# A minibinder against an NPAAA-clade glutathione transferase

The starting design was a minibinder that laid two helices against a mostly helical surface of its target, a glutathione transferase from the NPAAA clade. All structures and binding effects described here came from computation rather than experiment.

Target sequence: MSLQLVLLIKNIVGVSWKSVFTVDEKEREKNVAETYEGLQFLENEIKEKKFFGGEELGLVDITAVYVAYWIPLVQEIAGLELLTTEKFPNLYRWTQEFVNHPIVKESLPPRDPVFAFFKGRYEGLLASK

Starting design: SLDPQERRDRATRRIIRSFQAAAPETASRADPSGDALDAAIERVLGENVAEFLRAQQAVREAQ

The two are predicted to dock like this:
Amino acid sequence: MSLQLVLLIKNIVGVSWKSVFTVDEKEREKNVAETYEGLQFLENEIKEKKFFGGEELGLVDITAVYVAYWIPLVQEIAGLELLTTEKFPNLYRWTQEFVNHPIVKESLPPRDPVFAFFKGRYEGLLASK
Amino acid sequence: SLDPQERRDRATRRIIRSFQAAAPETASRADPSGDALDAAIERVLGENVAEFLRAQQAVREAQ
């Protein structure tokens, strides 16, 4: 089970990144749909649990740091609604539990400089299309 | 290990920091496909998962 979820997370990373950083509308729509499918599976798995590892962080949680940190950041940059409380309430709750865990919090970079950097990259991508 | 929780926490920090380092590198290459990001993620997992699982097992055995 845990290794299957790790492989799922790797796929979510790929399709969600492409949802943000692909300018072709048809390709973006395909990657957004695949992102929703993956996030829905995670939503089902995290229901009724604090972490994917239960009461403490497990491998699945740590592998999913992209889902907790990067998807909320890059979706805001691109104006996409991938991971929201309305669509994935339990997964969204998990993102807050995860990013506020003491070991995770000390390991994550501050949001504002990262946001500014990737916003500039995204705007450059649109200009160079 | 005499302190398996610290070994797990160290492995946890290492994996998270390695993932976070991969995304800026991808952006600096101006690669809109995300293929470099995906490859970097696979590399980070390949380098670190065995260490994390061993540390996690040691925590469980110490309980």

Helix 1 made most of the contacts, running from a salt bridge between R8 and target E56, past target I62, V65 and W70, to target F117 and F118. Helix 2 rested on target K10, V13, W17 and L59. Residues belong to the binder unless marked as the target's, and "the template" means the best design at the time, from which each variant was made.

## The helices and their connecting loop

Judged against the template, G34I with G46A conferred essentially no change in predicted binding. Neither glycine had a steady contact. I34 reached target G14 and K18 to no evident benefit, while A46 stayed out of the interface.

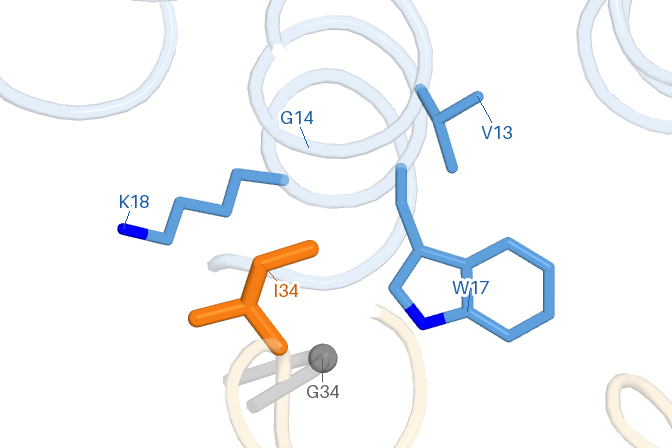
G34I near target V13, G14, W17 and K18, with the old side chain in gray, the new one in orange and target residues in blue. Here and below, any dashes link polar atoms that lie close in one sampled model; the text goes by what most predictions agree on, which may be fewer bonds.

In terms of modelled binding, R8F, S33F and L45G made the binder inferior to the template. The variant could not be placed reliably. Losing the R8 salt bridge, or putting a flexible glycine into helix 2, may have contributed.

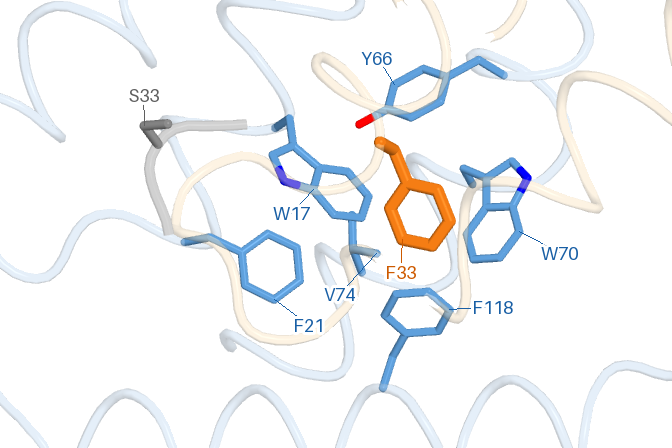
S33F laid onto the earlier design's pose, near target W17, F21, Y66 and W70.

The short version for D3T, F19L and A27L: far better predicted binding. Position 3 had no steady contact either way, and L19 packed against target T63 and V65 as the phenylalanine had. L27 exchanged target F117 for W17 and F21, keeping target F118 and the backbone hydrogen bond to target R121. A better hydrophobic fit was plausible, though no mutation could be singled out. This variant became the template.

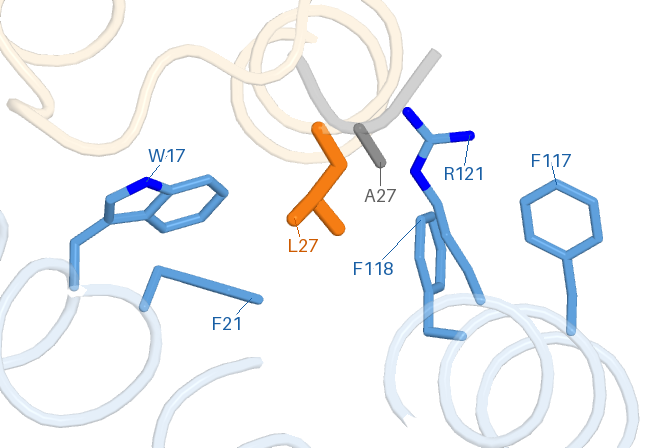
A27L among target W17, F21, F117, F118 and R121.

## The middle of helix 1 and its surroundings

L19Q, S33D and G34F were predicted to impair binding severely. Q19 hydrogen-bonded to the backbone of target I62 and kept target V65, but lost target T63. D33 gave up the serine's faint contacts, while F34 lay against target G14, W17 and K18. Burying a polar amide at position 19 may have cost more than these new contacts returned.

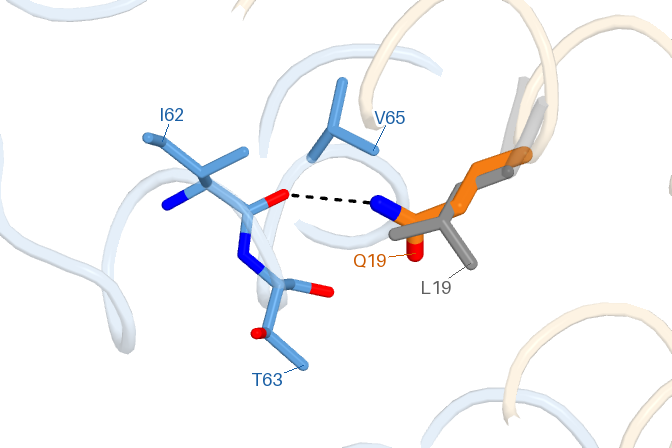
L19Q beside target I62, T63 and V65.

Compared with the template, I16M with Q56Y conferred greatly diminished binding in the model. I16 had nestled against target V104, S107 and L108, and Q56 had hydrogen-bonded to the backbone of target L57. The variant's placement was too uncertain to show what replaced those interactions.

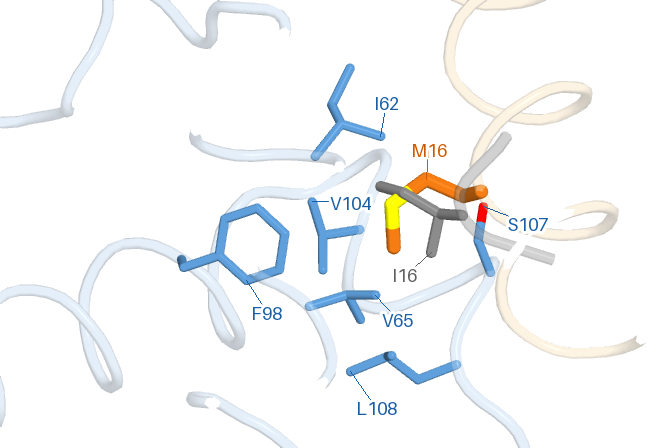
I16M near target I62, V104, S107 and L108.

For predicted binding, A23L left the binder on par with the template. The larger side chain traded target W17 and W70 for Y66, apparently an even exchange of aromatic partners.

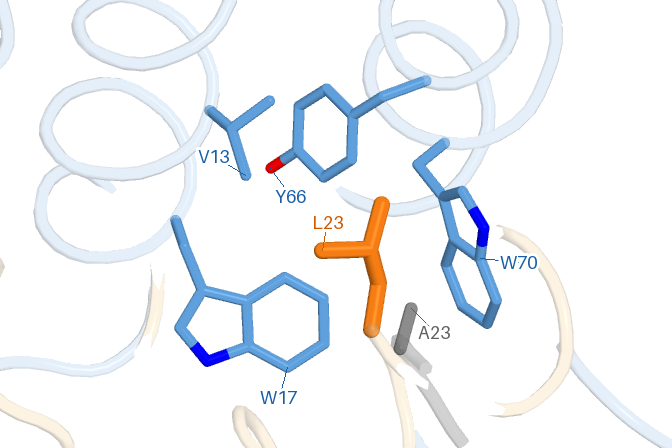
A23L among target V13, W17, Y66 and W70.

The short version for I16M alone: far worse computed binding. Methionine kept target V104 and S107 but touched target I62 instead of L108, and A23 and T26 lost contact with target W17. The site seemed to prefer a compact, branched side chain to a longer, flexible one. This mutation could also have accounted for the earlier result with Q56Y.

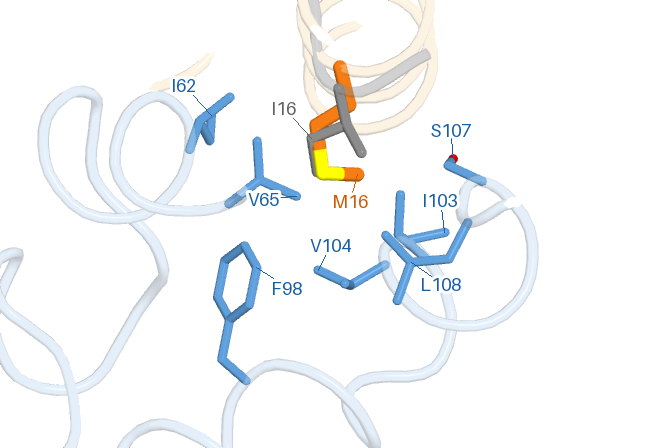
I16M amid target I62, F98, I103, V104, S107 and L108.

## Around the target's tryptophans and first helix

Q5R, G34I and E42D made no appreciable difference to expected binding. Position 5 still had no steady partner, I34 covered target G14 and W17 where glycine had only brushed the tryptophan, and the shorter D42 preserved the salt bridge to target K10.

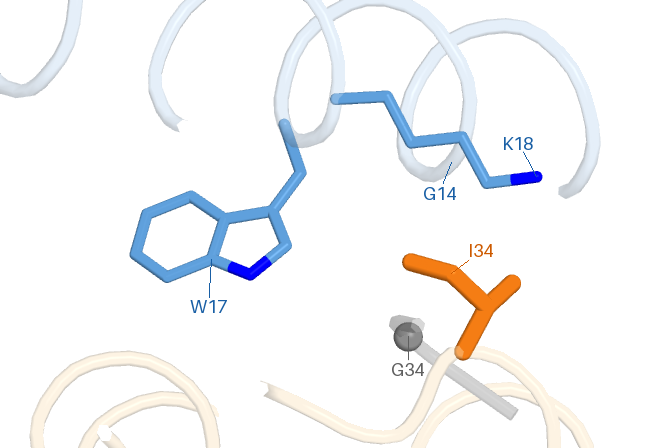
G34I beside target G14, W17 and K18.

Judged against the template, P24I conferred improved predicted binding. Isoleucine kept target W70 and swapped target F118 for P109. Nearby, Q20 regained a hydrogen bond to target W70, and R17 formed one to the backbone of target E106. Replacing proline restores a backbone NH, which may have helped helix 1 settle. P24I was carried forward.

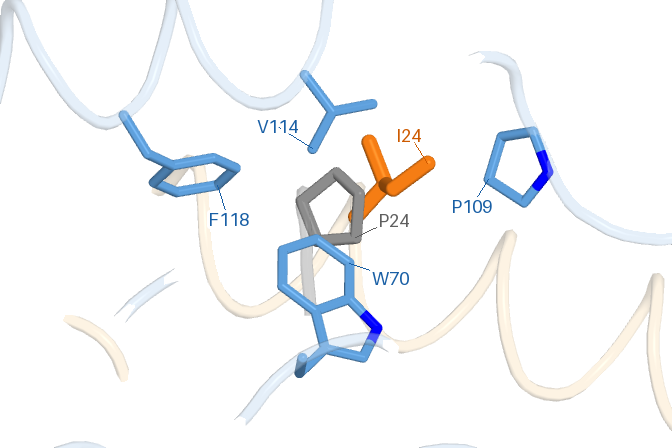
P24I with target W70, P109, V114 and F118.

In terms of computed binding, T12V, R17A and L27A made the binder inferior to the new template. V12 retained target I62 and I103. A17 lost the hydrogen bond to target E106 and most of the contact with target S107, while A27 no longer reached target W70. Either truncation might have mattered, but the three effects were not separated.

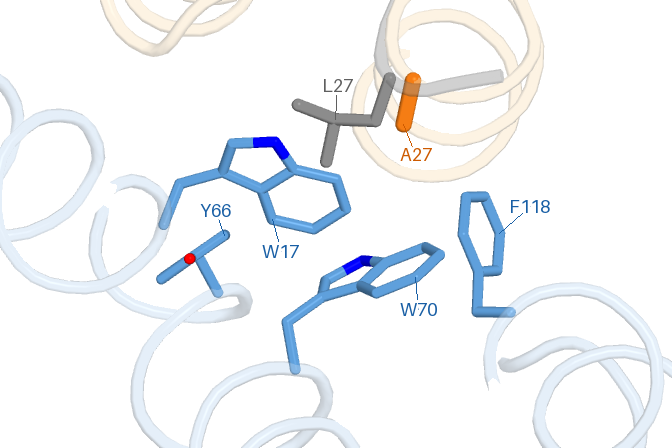
L27A near target W17, Y66, W70 and F118.

The short version for L45Q: much worse predicted binding. Leucine had only grazed target V6, L59 and T63, and glutamine similarly grazed target L3 and V6, so direct contacts explained little. R17, Q20 and I24 each lost a contact, hinting that the leucine helped position the helices.

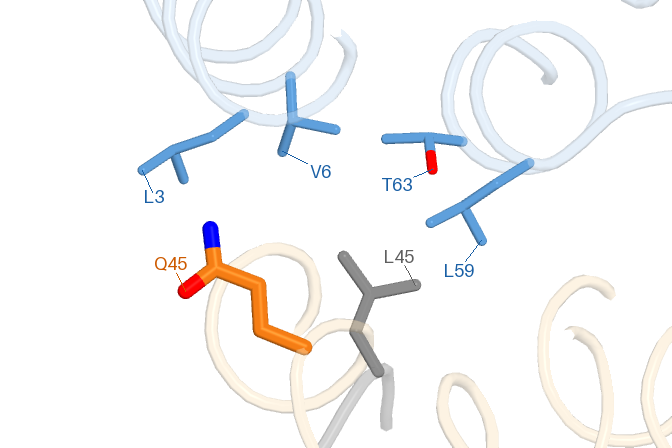
L45Q near target L3, V6, L59 and T63.

## Along the length of helix 1

Q20M with S28Q probably made no difference to binding, according to the model. M20 gave up target L108 and the hydrogen bond to target W70 but picked up target Y66. Q28 kept target F117, adding target F118 and a backbone hydrogen bond to target R121. Gains and losses may have cancelled.

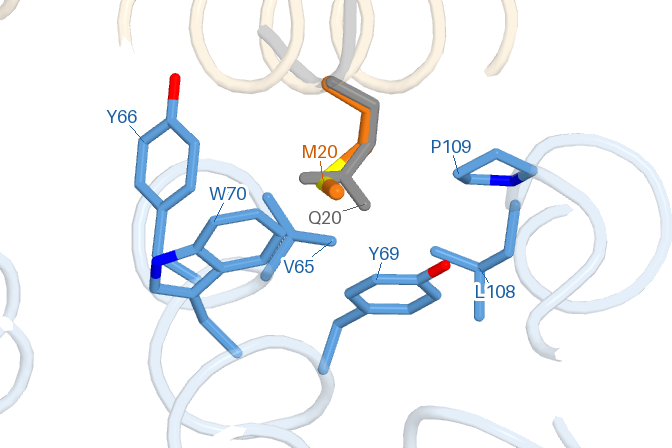
Q20M among target V65, Y66, Y69, W70, L108 and P109.

Relative to the template, I15F with E42D conferred improved modelled binding. F15 extended the contact with target I62 to target L59, and I16 and L19 also closed onto target I62. D42 kept the salt bridge to target K10 but lost the glutamate's packing there. Fuller coverage of the hydrophobic patch seemed the likelier cause, although I15F was never tested alone. Both mutations joined the template.

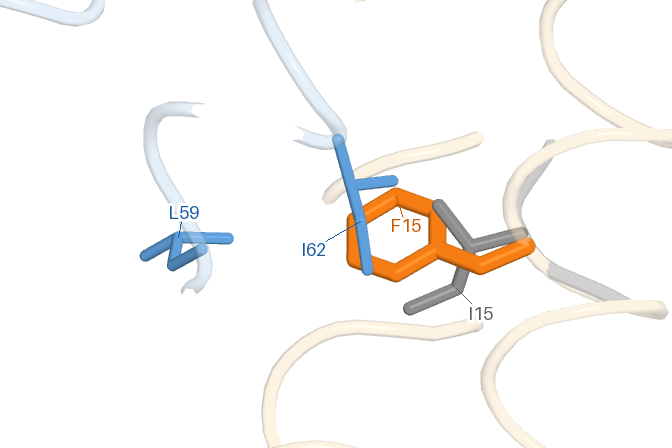
I15F beside target L59 and I62.

As for predicted binding, L27G left the binder on par with the template. Packing against target W17, W70 and F118 largely vanished, but D31 and L37 engaged target W17, and P32 met target F21. These neighbors may have compensated, as the leucine was dispensable in this background.

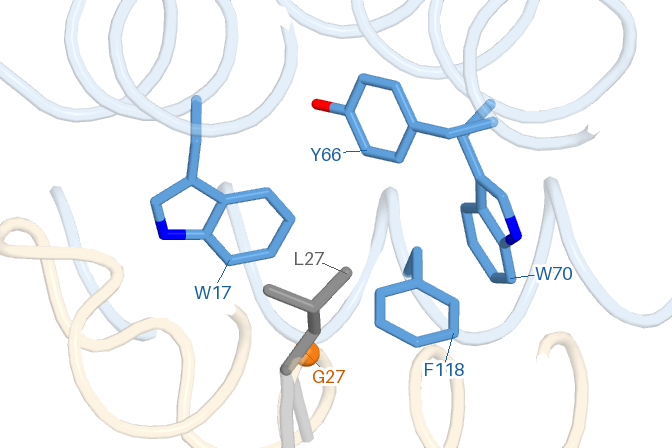
L27G near target W17, Y66, W70 and F118.

The short version for R8D, T12W and L27M: far worse expected binding. D8 lost the salt bridge and put a like charge near target E56. W12 spread from target I103 onto target L57, I62, F98 and V104, while M27 kept the leucine's partners. Repulsion at position 8 or crowding at position 12 could have been responsible.

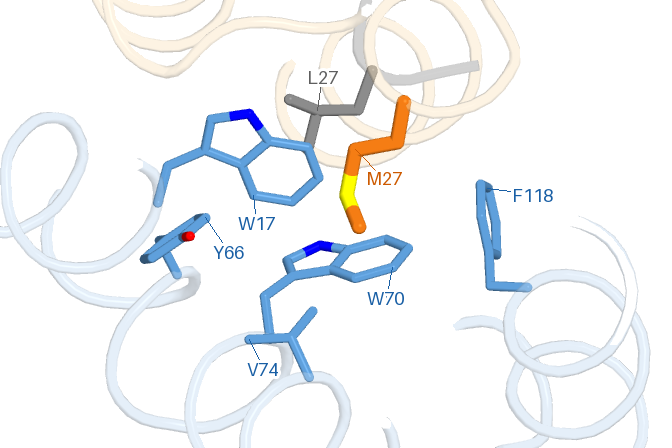
L27M among target W17, Y66, W70, V74 and F118.

R13L, L19V and S28V were predicted to impair binding greatly. L13 still lay against target I103 and E106 but could not form the salt bridge. The shorter V19 kept target V65 and lost target I62, whereas V28 added target F118. The losses at positions 13 and 19 were the likelier causes.

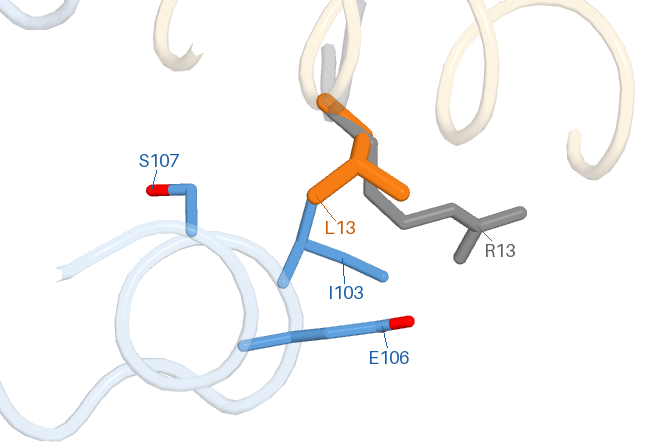
R13L beside target I103, E106 and S107.

Judged against the template, R8Y with Q63D conferred no real change in computed binding. Y8 replaced the salt bridge to target E56 with a hydrogen bond to the backbone of target L57, and D63 lost only a glancing contact with target E56. That salt bridge therefore appeared replaceable.

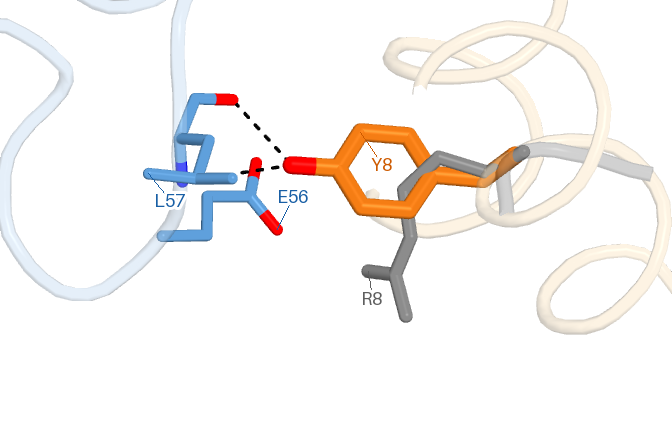
R8Y next to target E56 and L57.

In terms of predicted binding, F15Y, I16E and R17E made the binder far inferior to the template. No dependable pose emerged. Plausibly, E16 forced a charge into the nonpolar site at target I62 and V104, E17 repelled target E106, or the Y15 hydroxyl fitted poorly against target L59.

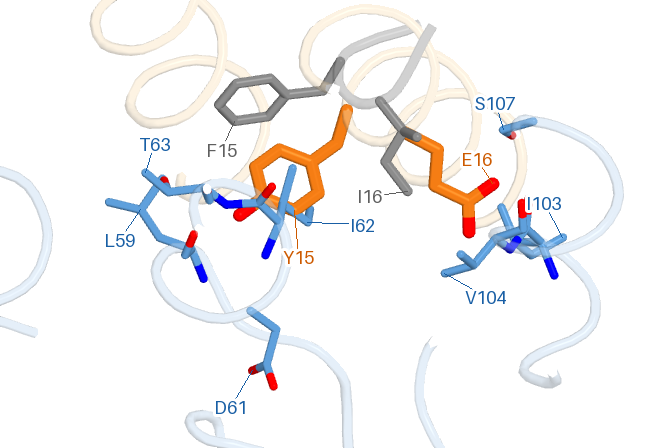
I16E and F15Y laid onto the earlier design's pose, near target L59, D61, I62, V104 and S107.

## The interface as a whole

The best design carried D3T, I15F, F19L, P24I, A27L and E42D. It was predicted to bind far better than the start, and its interface was modelled with confidence.

Final design: SLTPQERRDRATRRFIRSLQAAAIETLSRADPSGDALDAAIDRVLGENVAEFLRAQQAVREAQ

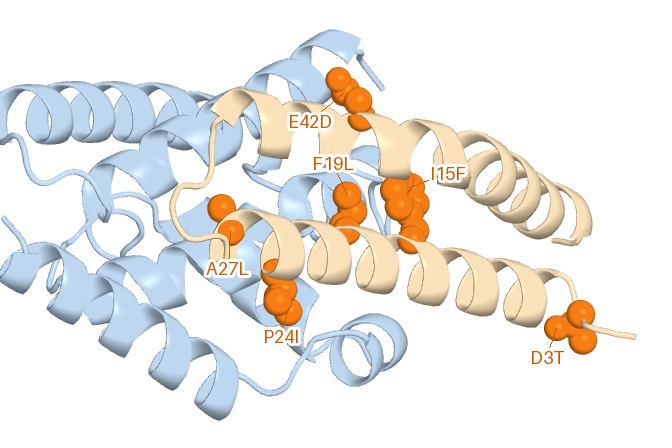
The final complex, with the target in pale blue, the binder in pale orange and side chains that differ from the start as orange spheres.

The predictions favored a hydrophobic face on helix 1: phenylalanine at 15 over target L59 and I62, isoleucine at 16 against target V104, leucine at 19 on target I62 and V65, and isoleucine at 24 by target W70 and P109. Leucine at 45 mattered despite little direct contact. Positions 16, 24 and 45 had the clearest evidence, each having been changed alone. Around this face, the best design kept R13 and R17 by target E106 and an acidic residue at 42 by target K10. Positions 20, 23, 27, 28 and 34 each tolerated some substitution, and extra contacts there did not guarantee a gain.

The predictions argued against methionine at 16, proline at 24 and glutamine at 45. With less certainty, since these came alongside other mutations, they also disfavored a polar or smaller residue at 19, tryptophan at 12, acids at 8, 16 or 17, and removal of the arginines facing target E106.